Designing a minibinder against azurin

The target is bacterial azurin: MFLAITKSASAQGSIQKVIIKSNDGMRFDLDEIKVQSGATIELTLVHTGKRTKEEMGHNFVLLQKEVEVRSFAMSVLDEKENGYIPESKEEIISFTKVIAGGESTTITFEAPPKGIYNFLCSVPGHFGLMKGKFIVE

The starting binder, 82 residues long: VVVVVLDDDDSDDVVDRLYALFWWYFRQYYMRYIENIKRQNRRHHHHHHHHHEKVEAAIDAAEKALVRAMKRLFLLLERIFQ

The predicted pose of the binder on its target:
């Protein structure tokens, strides 16, 4: 049965699991995420704090190549009803909903082409401390 | 309370960090203010839809005003540190 296991492993492609944590200090625990091209990414955002969504909610937003964090974040300041995500997804590769302390959420997406991408928390004001690089190699 | 250690080589990063701190402080005051309004509204024992609608409209207007004020603050910080 090893032959079947080998073929199954080659047929599934690569799945890369990423855990990124956020907290009541308005921080991510990572400012850099590295993934492999061709991988399917399973990203889990964890909120390790205790504050409510209104007090210290966080999301994870992965931006398309060359999209600047500041300009994106300033464009969604009044999008509370949409989880601080614009209706047009042209600038976004993937995003989570806003979560409260003690919550987690998981998104799955295909790794974008090789390159360097920005990620942030788009909750108003948070991007100044909550941003980083998503590197596809 | 968050203590921000500022690096000296990136004025744009300083602006973004200061903006985050001001947003955090002013949002805490705003949240406390809104909770006080909601608490007072519950104590009135009102059954009138118009009163509840007016309170919710006032809260929504206050949030939009906060967003506008913080946009102006960001632009001011950007000009100071340019």
């Amino acid at each position: 049965m090893f032959l079947a296991i080998t073929k199954s492993a080659s047929a599934q492609g690569s799945i890369q699991k990423v855990i990124i944590k956020s907290n009541d200090g308005m921080r991510f625990d990572l400012d850099e995420i590295k993934v492999q091209s061709g991988a399917t990414i399973e990203l889990t955002l964890v909120h390790t704090g205790k504050r409510t969504k209104e007090e210290m909610g966080h999301n994870f937003v992965l931006l398309q190549k060359e999209v600047e964090v500041r300009s994106f974040a300033m464009s969604v300041l009044d999008e509370k009803e949409n989880g601080y995500i614009p209706e047009s997804k042209e600038e976004i590769i993937s995003f989570t909903k806003v979560i409260a302390g003690g919550e987690s959420t998981t998104i799955t997406f295909e790794a974008p082409p090789k390159g360097i991408y920005n990620f942030l928390c788009s909750v108003p004001g948070h991007f100044g401390l909550m941003k980083g690089k998503f590197i596809v190699e | 309370v968050v203590v921000v250690v500022l690096d000296d080589d990136d004025s744009d990063d300083v602006v973004d960090r200061l903006y985050a701190l001001f947003w955090w402080y002013f949002r805490q005051y705003y949240m406390r203010y809104i909770e006080n309004i909601k608490r007072q509204n519950r104590r009135h024992h009102h059954h009138h839809h118009h009163h509840h609608e007016k309170v919710e409209a006032a809260i929504d207007a206050a949030e939009k005003a906060l967003v506008r004020a913080m946009k102006r603050l960001f632009l001011l910080l950007e000009r100071i540190f340019q």

Every structure and binding outcome here is a computer prediction, not a measurement.

1. Binder V67, in helix 2, rests against target L77. What does V67→I do to affinity for the target? Prediction: it raises it. I67 keeps L77 and also reaches target D78, so its extra carbon probably fills spare room. This mutant becomes the parent, the best design so far, on which the next mutation is made.

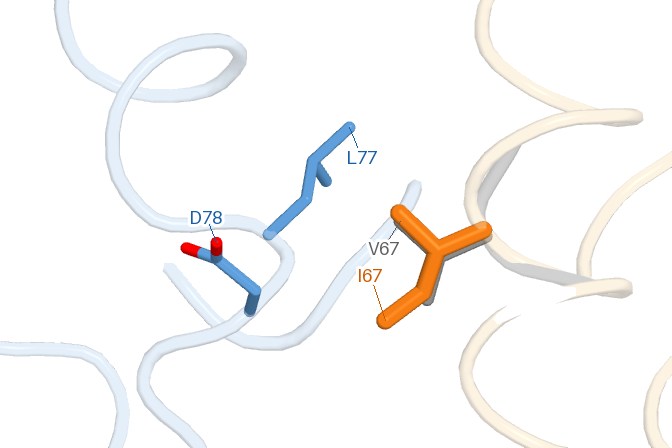
V67→I beside target L77 and D78, with the old side chain gray, the new one orange and target residues blue. In every panel, a dashed line is a polar contact in that particular model; the discussion ignores those that don't recur across predictions.

2. Binder D16, in helix 1, forms salt bridges with target R70 and K131 and lies against F127. Does binding drop with D16→N? Prediction: yes, it drops steeply. The model can no longer place the binder reliably. Asparagine is nearly the same size but neutral, which suggests that the negative charge matters here. The parent stays.

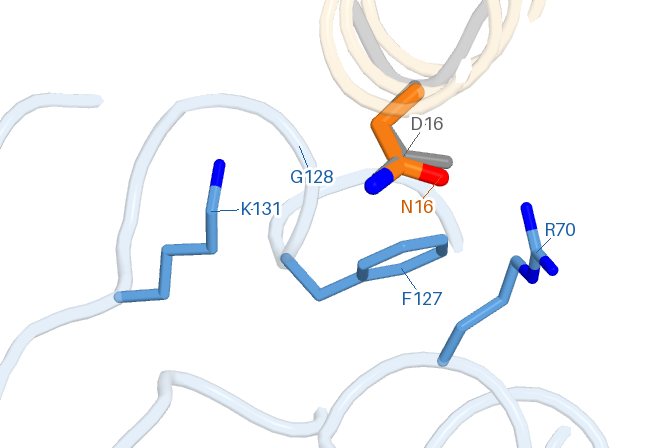
D16→N with target R70, F127, G128 and K131.

3. Binder loop residue D13 pairs with target K131, and M31, in helix 1, touches target E54. What is the consequence of D13→A with M31→K? Prediction: greatly reduced binding. No dependable complex emerges. Losing the aspartate's charge is a plausible cause, but the effects of these mutations cannot be separated. Neither is kept.

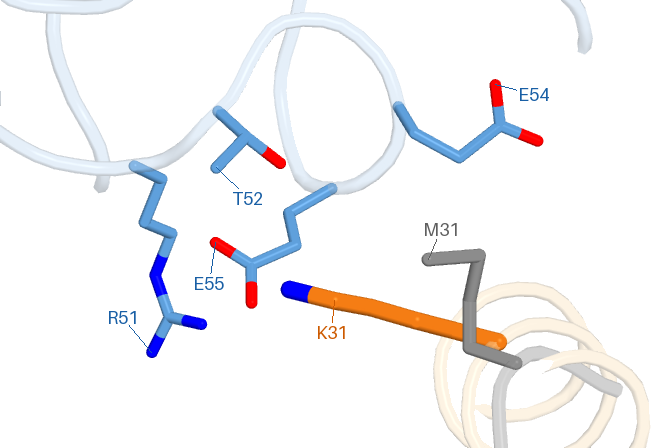
M31→K, overlaid on the parent's pose, with target R51, T52, E54 and E55.

4. Binder A20, in helix 1, sits against target G128 and L129. Does A20→I reduce affinity? Prediction: yes, sharply. The binder's placement becomes uncertain. Glycine lets a helix approach very closely, and a branched isoleucine probably cannot fit where alanine's methyl group does. A20 stays.

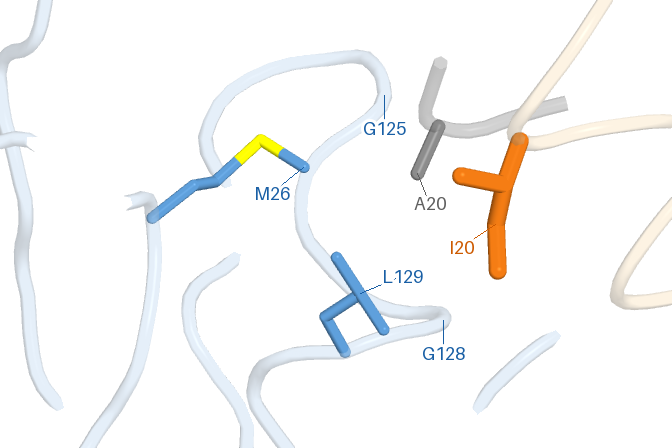
A20→I with target M26, G125, G128 and L129.

5. Binder D13 makes a salt bridge from its loop to target K131. What effect should we expect from D13→E? Prediction: it should greatly diminish binding. The model finds no trustworthy arrangement, although the charge is preserved. Aspartate's shorter reach, or the loop shape it favors, may matter as well. The parent keeps D13.

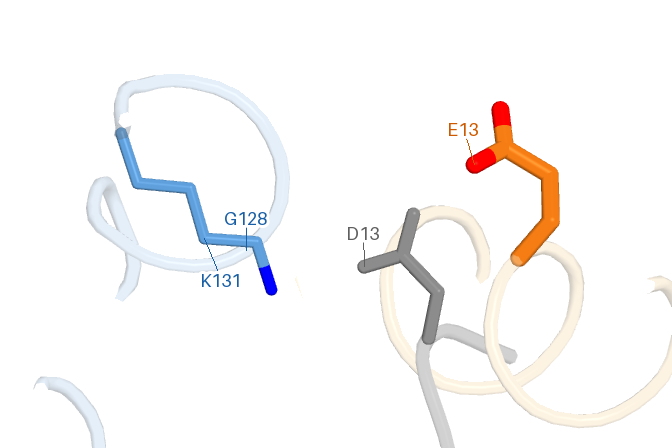
D13→E with target G128 and K131.

6. Binder D16 meets target R70, K131 and F127; R27, in helix 1, pairs with target E54 and lies near the like-charged K80; and E78, in helix 2, pairs with target R70. Do D16→T, R27→Y and E78→K together make the binder stickier? Prediction: no, far less sticky. The complex is too uncertain to read. Losing D16's charge could suffice, as mutant 2 suggests, and a lysine near R70 may add repulsion. All are discarded.

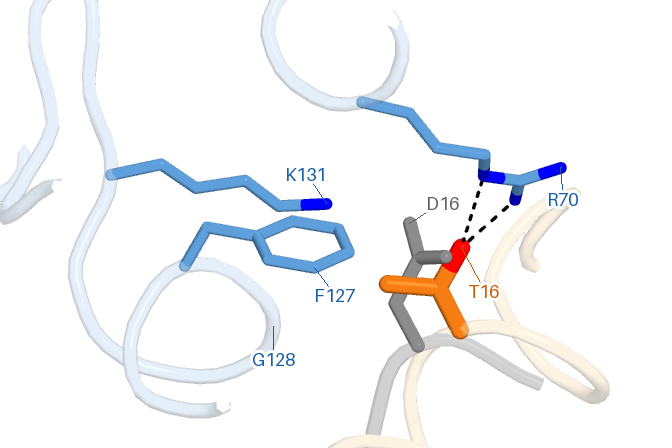
D16→T with target R70, F127, G128 and K131.

7. In helix 2, binder I67 touches target L77 and D78, while K71 also leans on L77. What do I67→F and K71→R do to affinity? Prediction: they lower it drastically. No reliable binding mode remains. An aromatic ring may overfill a space that suits isoleucine, though the bulkier arginine could also be responsible. The parent is unchanged.

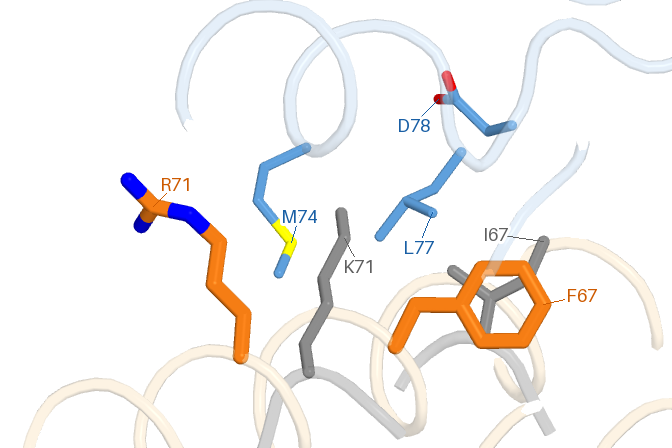
I67→F and K71→R with target M74, L77 and D78.

8. Binder K38, in helix 1, has no lasting contact with the target. Does binding drop with K38→R? Prediction: no, it climbs. R38 just grazes target E54, while binder R27 loses its salt bridge to that residue. Arginine's broad positive group may suit this acidic edge, but so faint a contact hardly explains the gain. This mutant is the new parent.

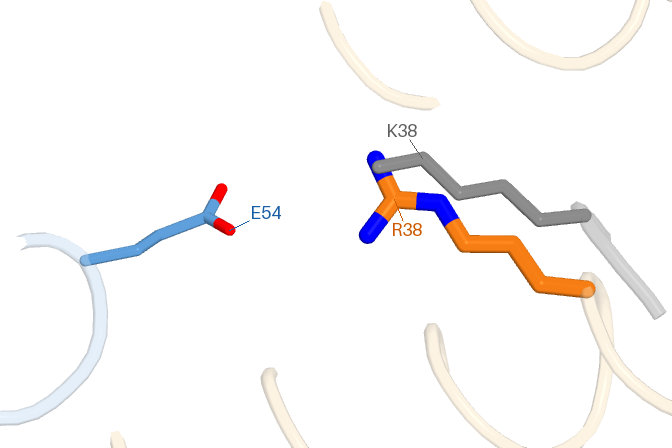
K38→R with target E54.

9. Binder D8 lies in a loop and makes no steady contact with azurin. What is the consequence of D8→G? Prediction: essentially unaltered binding. G8 does not engage the target either. Unlike D13, this aspartate has no target partner, which probably makes its charge dispensable. The mutation is not adopted.

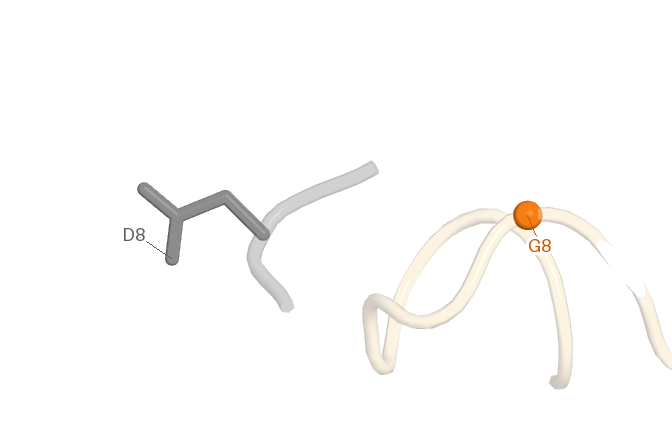
D8→G, with the parent overlaid on the mutant's pose and no target residue near enough to draw.

10. Binder M70, in helix 2, has no persistent target contact. Does M70→Y reduce affinity? Prediction: yes, severely. The model cannot settle on a complex. This position lies between the contacting binder residues I67 and F74, so a rigid, bulky ring may crowd the interface or disturb the binder's own packing. M70 stays.

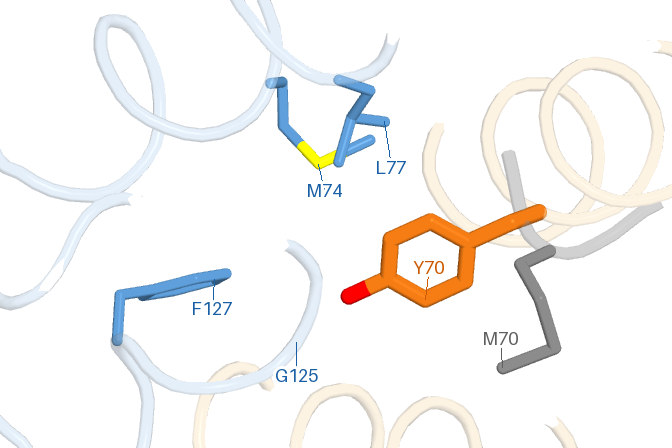
M70→Y with target M74, L77, G125 and F127.

11. Binder E63, in helix 2, forms a salt bridge with target K80 and sits near the like-charged target E54. What should we expect from E63→D? Prediction: diminished binding. D63 keeps both relationships, so the contacts do not explain the loss. Aspartate is less comfortable in a helix than glutamate, which may contribute. The parent stands.

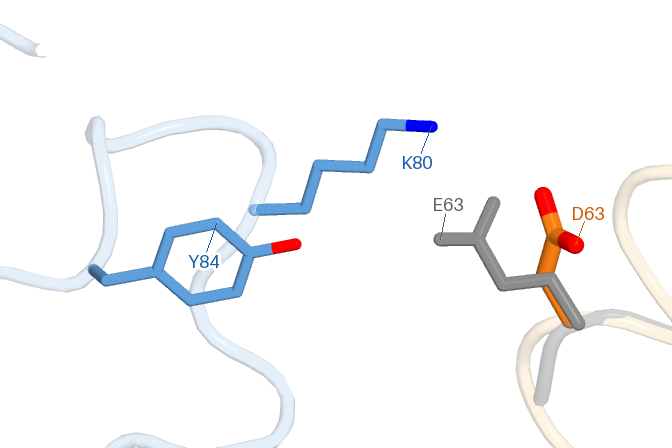
E63→D with target K80 and Y84.

12. Binder L21, in helix 1, only brushes target L129. Does L21→V make the binder stickier? Prediction: no, less sticky. The shorter V21 no longer reaches the target. Losing that light hydrophobic touch may matter, as may valine's weaker preference for helices. L21 is retained.

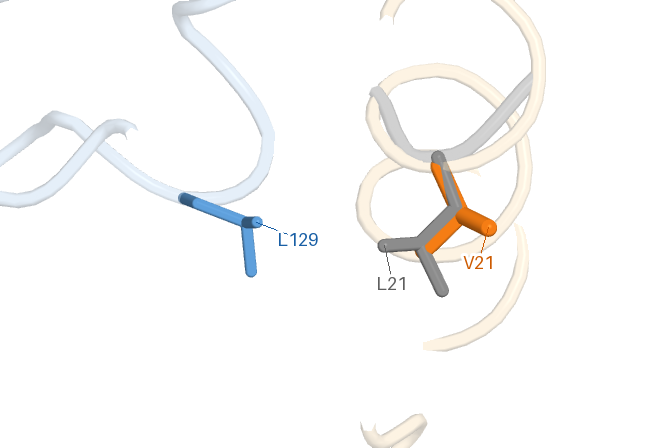
L21→V with target L129.

13. Binder M31, in helix 1, lies against target E54. What does M31→L do to affinity? Prediction: it leaves it about the same. L31 touches both E54 and E55 of the target. Leucine can rest on the carbon portions of these glutamates but cannot pair with their charges, perhaps why the wider contact adds little. The parent keeps M31.

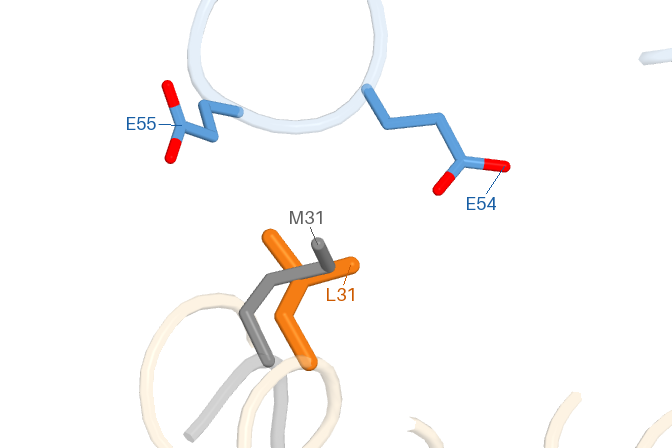
M31→L with target E54 and E55.

14. Binder Q28, in helix 1, has no stable target contact, while M31 touches target E54. Does binding drop with Q28→S and M31→L together? Prediction: no, it climbs. L31 again meets E54 and E55, and S28 makes no steady contact. Since M31→L alone was neutral, the serine appears to make the difference, at least alongside leucine, though the contacts do not show how. Both mutations enter the parent.

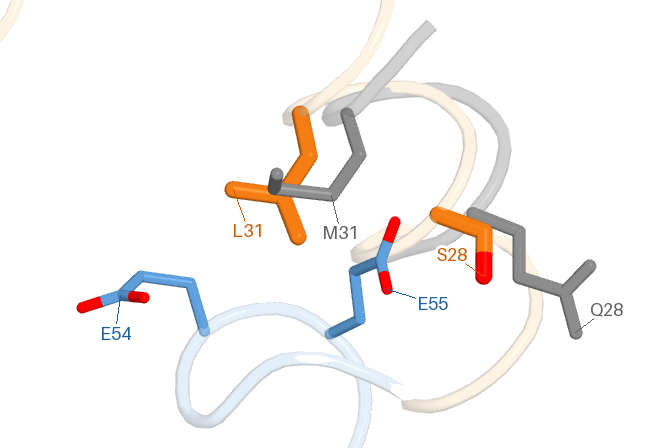
Q28→S and M31→L with target E54 and E55.

15. Binder loop residue V3 has no regular target partner, whereas D16 pairs with target R70 and K131 and touches F127. What is the consequence of V3→A with D16→K? Prediction: greatly reduced binding. The binder has no convincing placement. A lysine facing positive target residues is the likelier cause, consistent with mutant 2, although V3→A is not tested alone. Neither is kept.

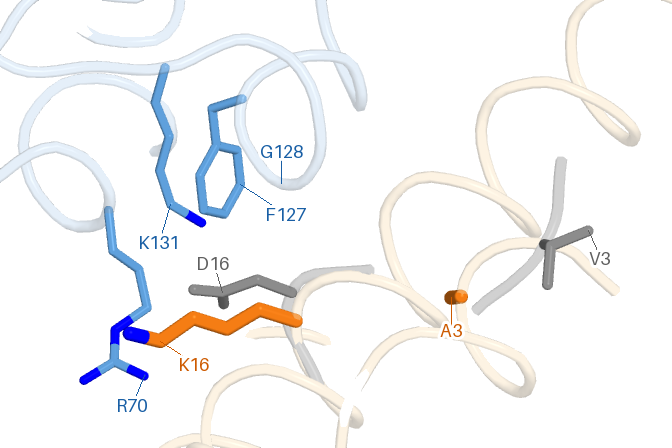
V3→A and D16→K with target R70, F127, G128 and K131.

16. Binder V1 and D8 both lie in the opening loop, without sustained target contact. Do V1→Q and D8→G reduce affinity? Prediction: no, they leave it much as it is. Neither new residue engages azurin steadily, suggesting that these positions contribute little to the interface. The parent carries on without them.

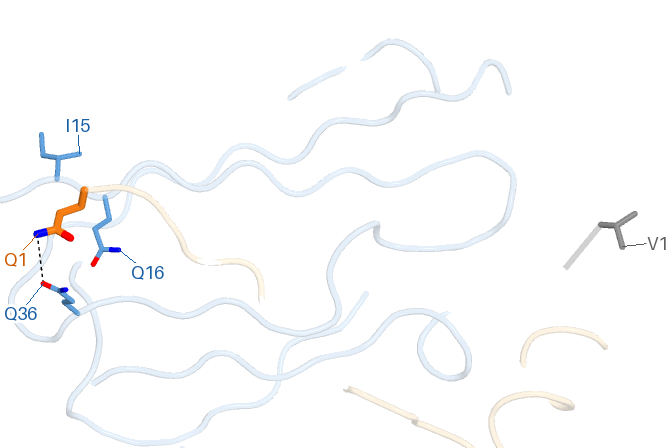
V1→Q, with the parent overlaid on the mutant's pose, near target I15, Q16 and Q36.

17. Binder Y30, in helix 1, and H44, in a loop, have no lasting target contacts; E63 pairs with target K80. What should we expect from Y30→F, H44→R and E63→R? Prediction: enhanced binding. F30 and R44 remain off the interface, and R63 sits near the like-charged K80. Elsewhere, binder R27 gains a hydrogen bond to the backbone of target P124, while binder D12 loses its backbone hydrogen bond to target R70. A small shift in the pose may outweigh the lost salt bridge, but no single mutation can take the credit. All three join the parent.

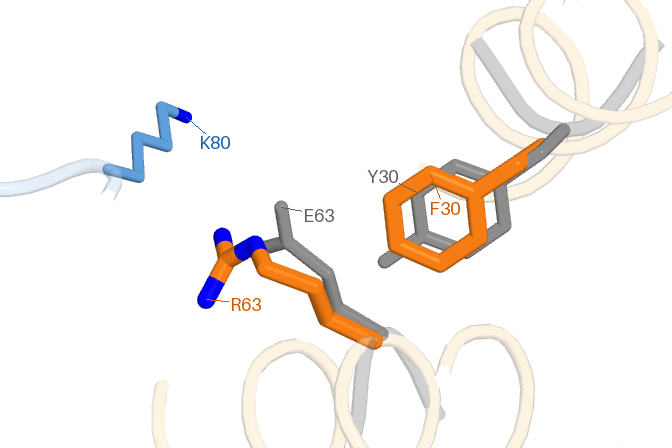
Y30→F and E63→R with target K80.

18. Binder D12 in the loop, Y25 in helix 1 and I80 in helix 2 all lack steady target contacts in this parent. Do D12→S, Y25→G and I80→A make the binder stickier? Prediction: no, less sticky. S12 hydrogen-bonds to target R70, including through the backbone, but binder R27 loses its bond to target P124. G25 and A80 make no steady contact. Removing large side chains and putting glycine in a helix may loosen the binder, though the cause is not isolated. None is kept.

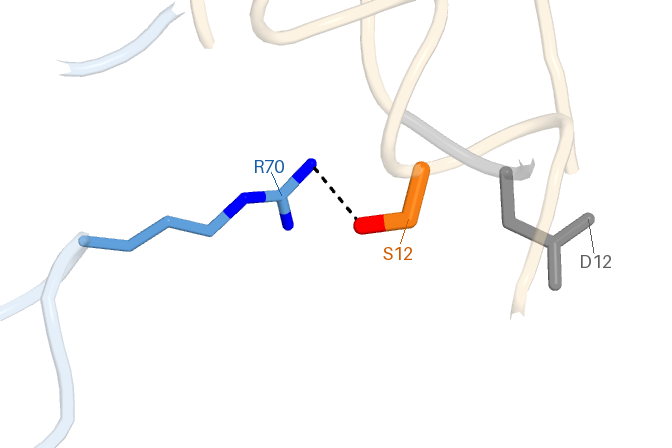
D12→S with target R70.

The best design overall is mutant 17, which carries Q28→S, Y30→F, M31→L, K38→R, H44→R, E63→R and V67→I. Its modelled interface is confident, and it is predicted to bind far better than the starting design.

Its sequence is: VVVVVLDDDDSDDVVDRLYALFWWYFRSYFLRYIENIRRQNRRRHHHHHHHHEKVEAAIDAARKALIRAMKRLFLLLERIFQ

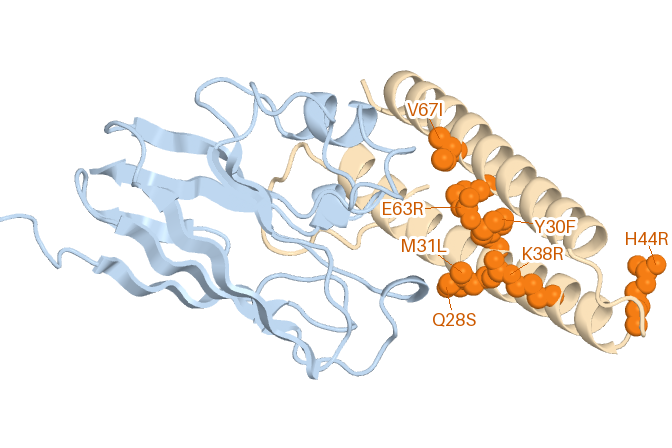
The final complex, with azurin pale blue, the binder pale orange and the side chains that differ from the start as orange spheres.

What, then, does azurin want from a binder? The predictions favor acidic side chains facing its R70 and K131. Binder D16 reaches both, D13 pairs with K131, and E78 pairs with R70. Aspartate is preferred at 13 and 16, where even the conservative D13→E and D16→N are predicted to be very costly.

Beside these charges, the predictions favor a closely fitted, largely hydrophobic face, with small A20 against target G128 and L129 and leucine at 21. In the modelled complex, binder Y19 covers target M74, G125 and F127; W23 covers P124 and G125; W24 covers G25, M26 and M56; and F74 covers R70 and M74. These aromatics are never mutated, so their value is inferred from contacts alone. Isoleucine is favored over valine at 67, against target L77 and D78, with binder K71 alongside. At the edge, binder L31 meets target E54 and E55, and R27 bonds to the P124 backbone.

The predictions argue against extra bulk at binder positions 20 and 70, removing the charge at 16, and, less certainly, an aromatic ring at 67. They also discourage judging a mutation by its contacts alone: a design can gain a hydrogen bond and fare worse, or give up a salt bridge and fare better.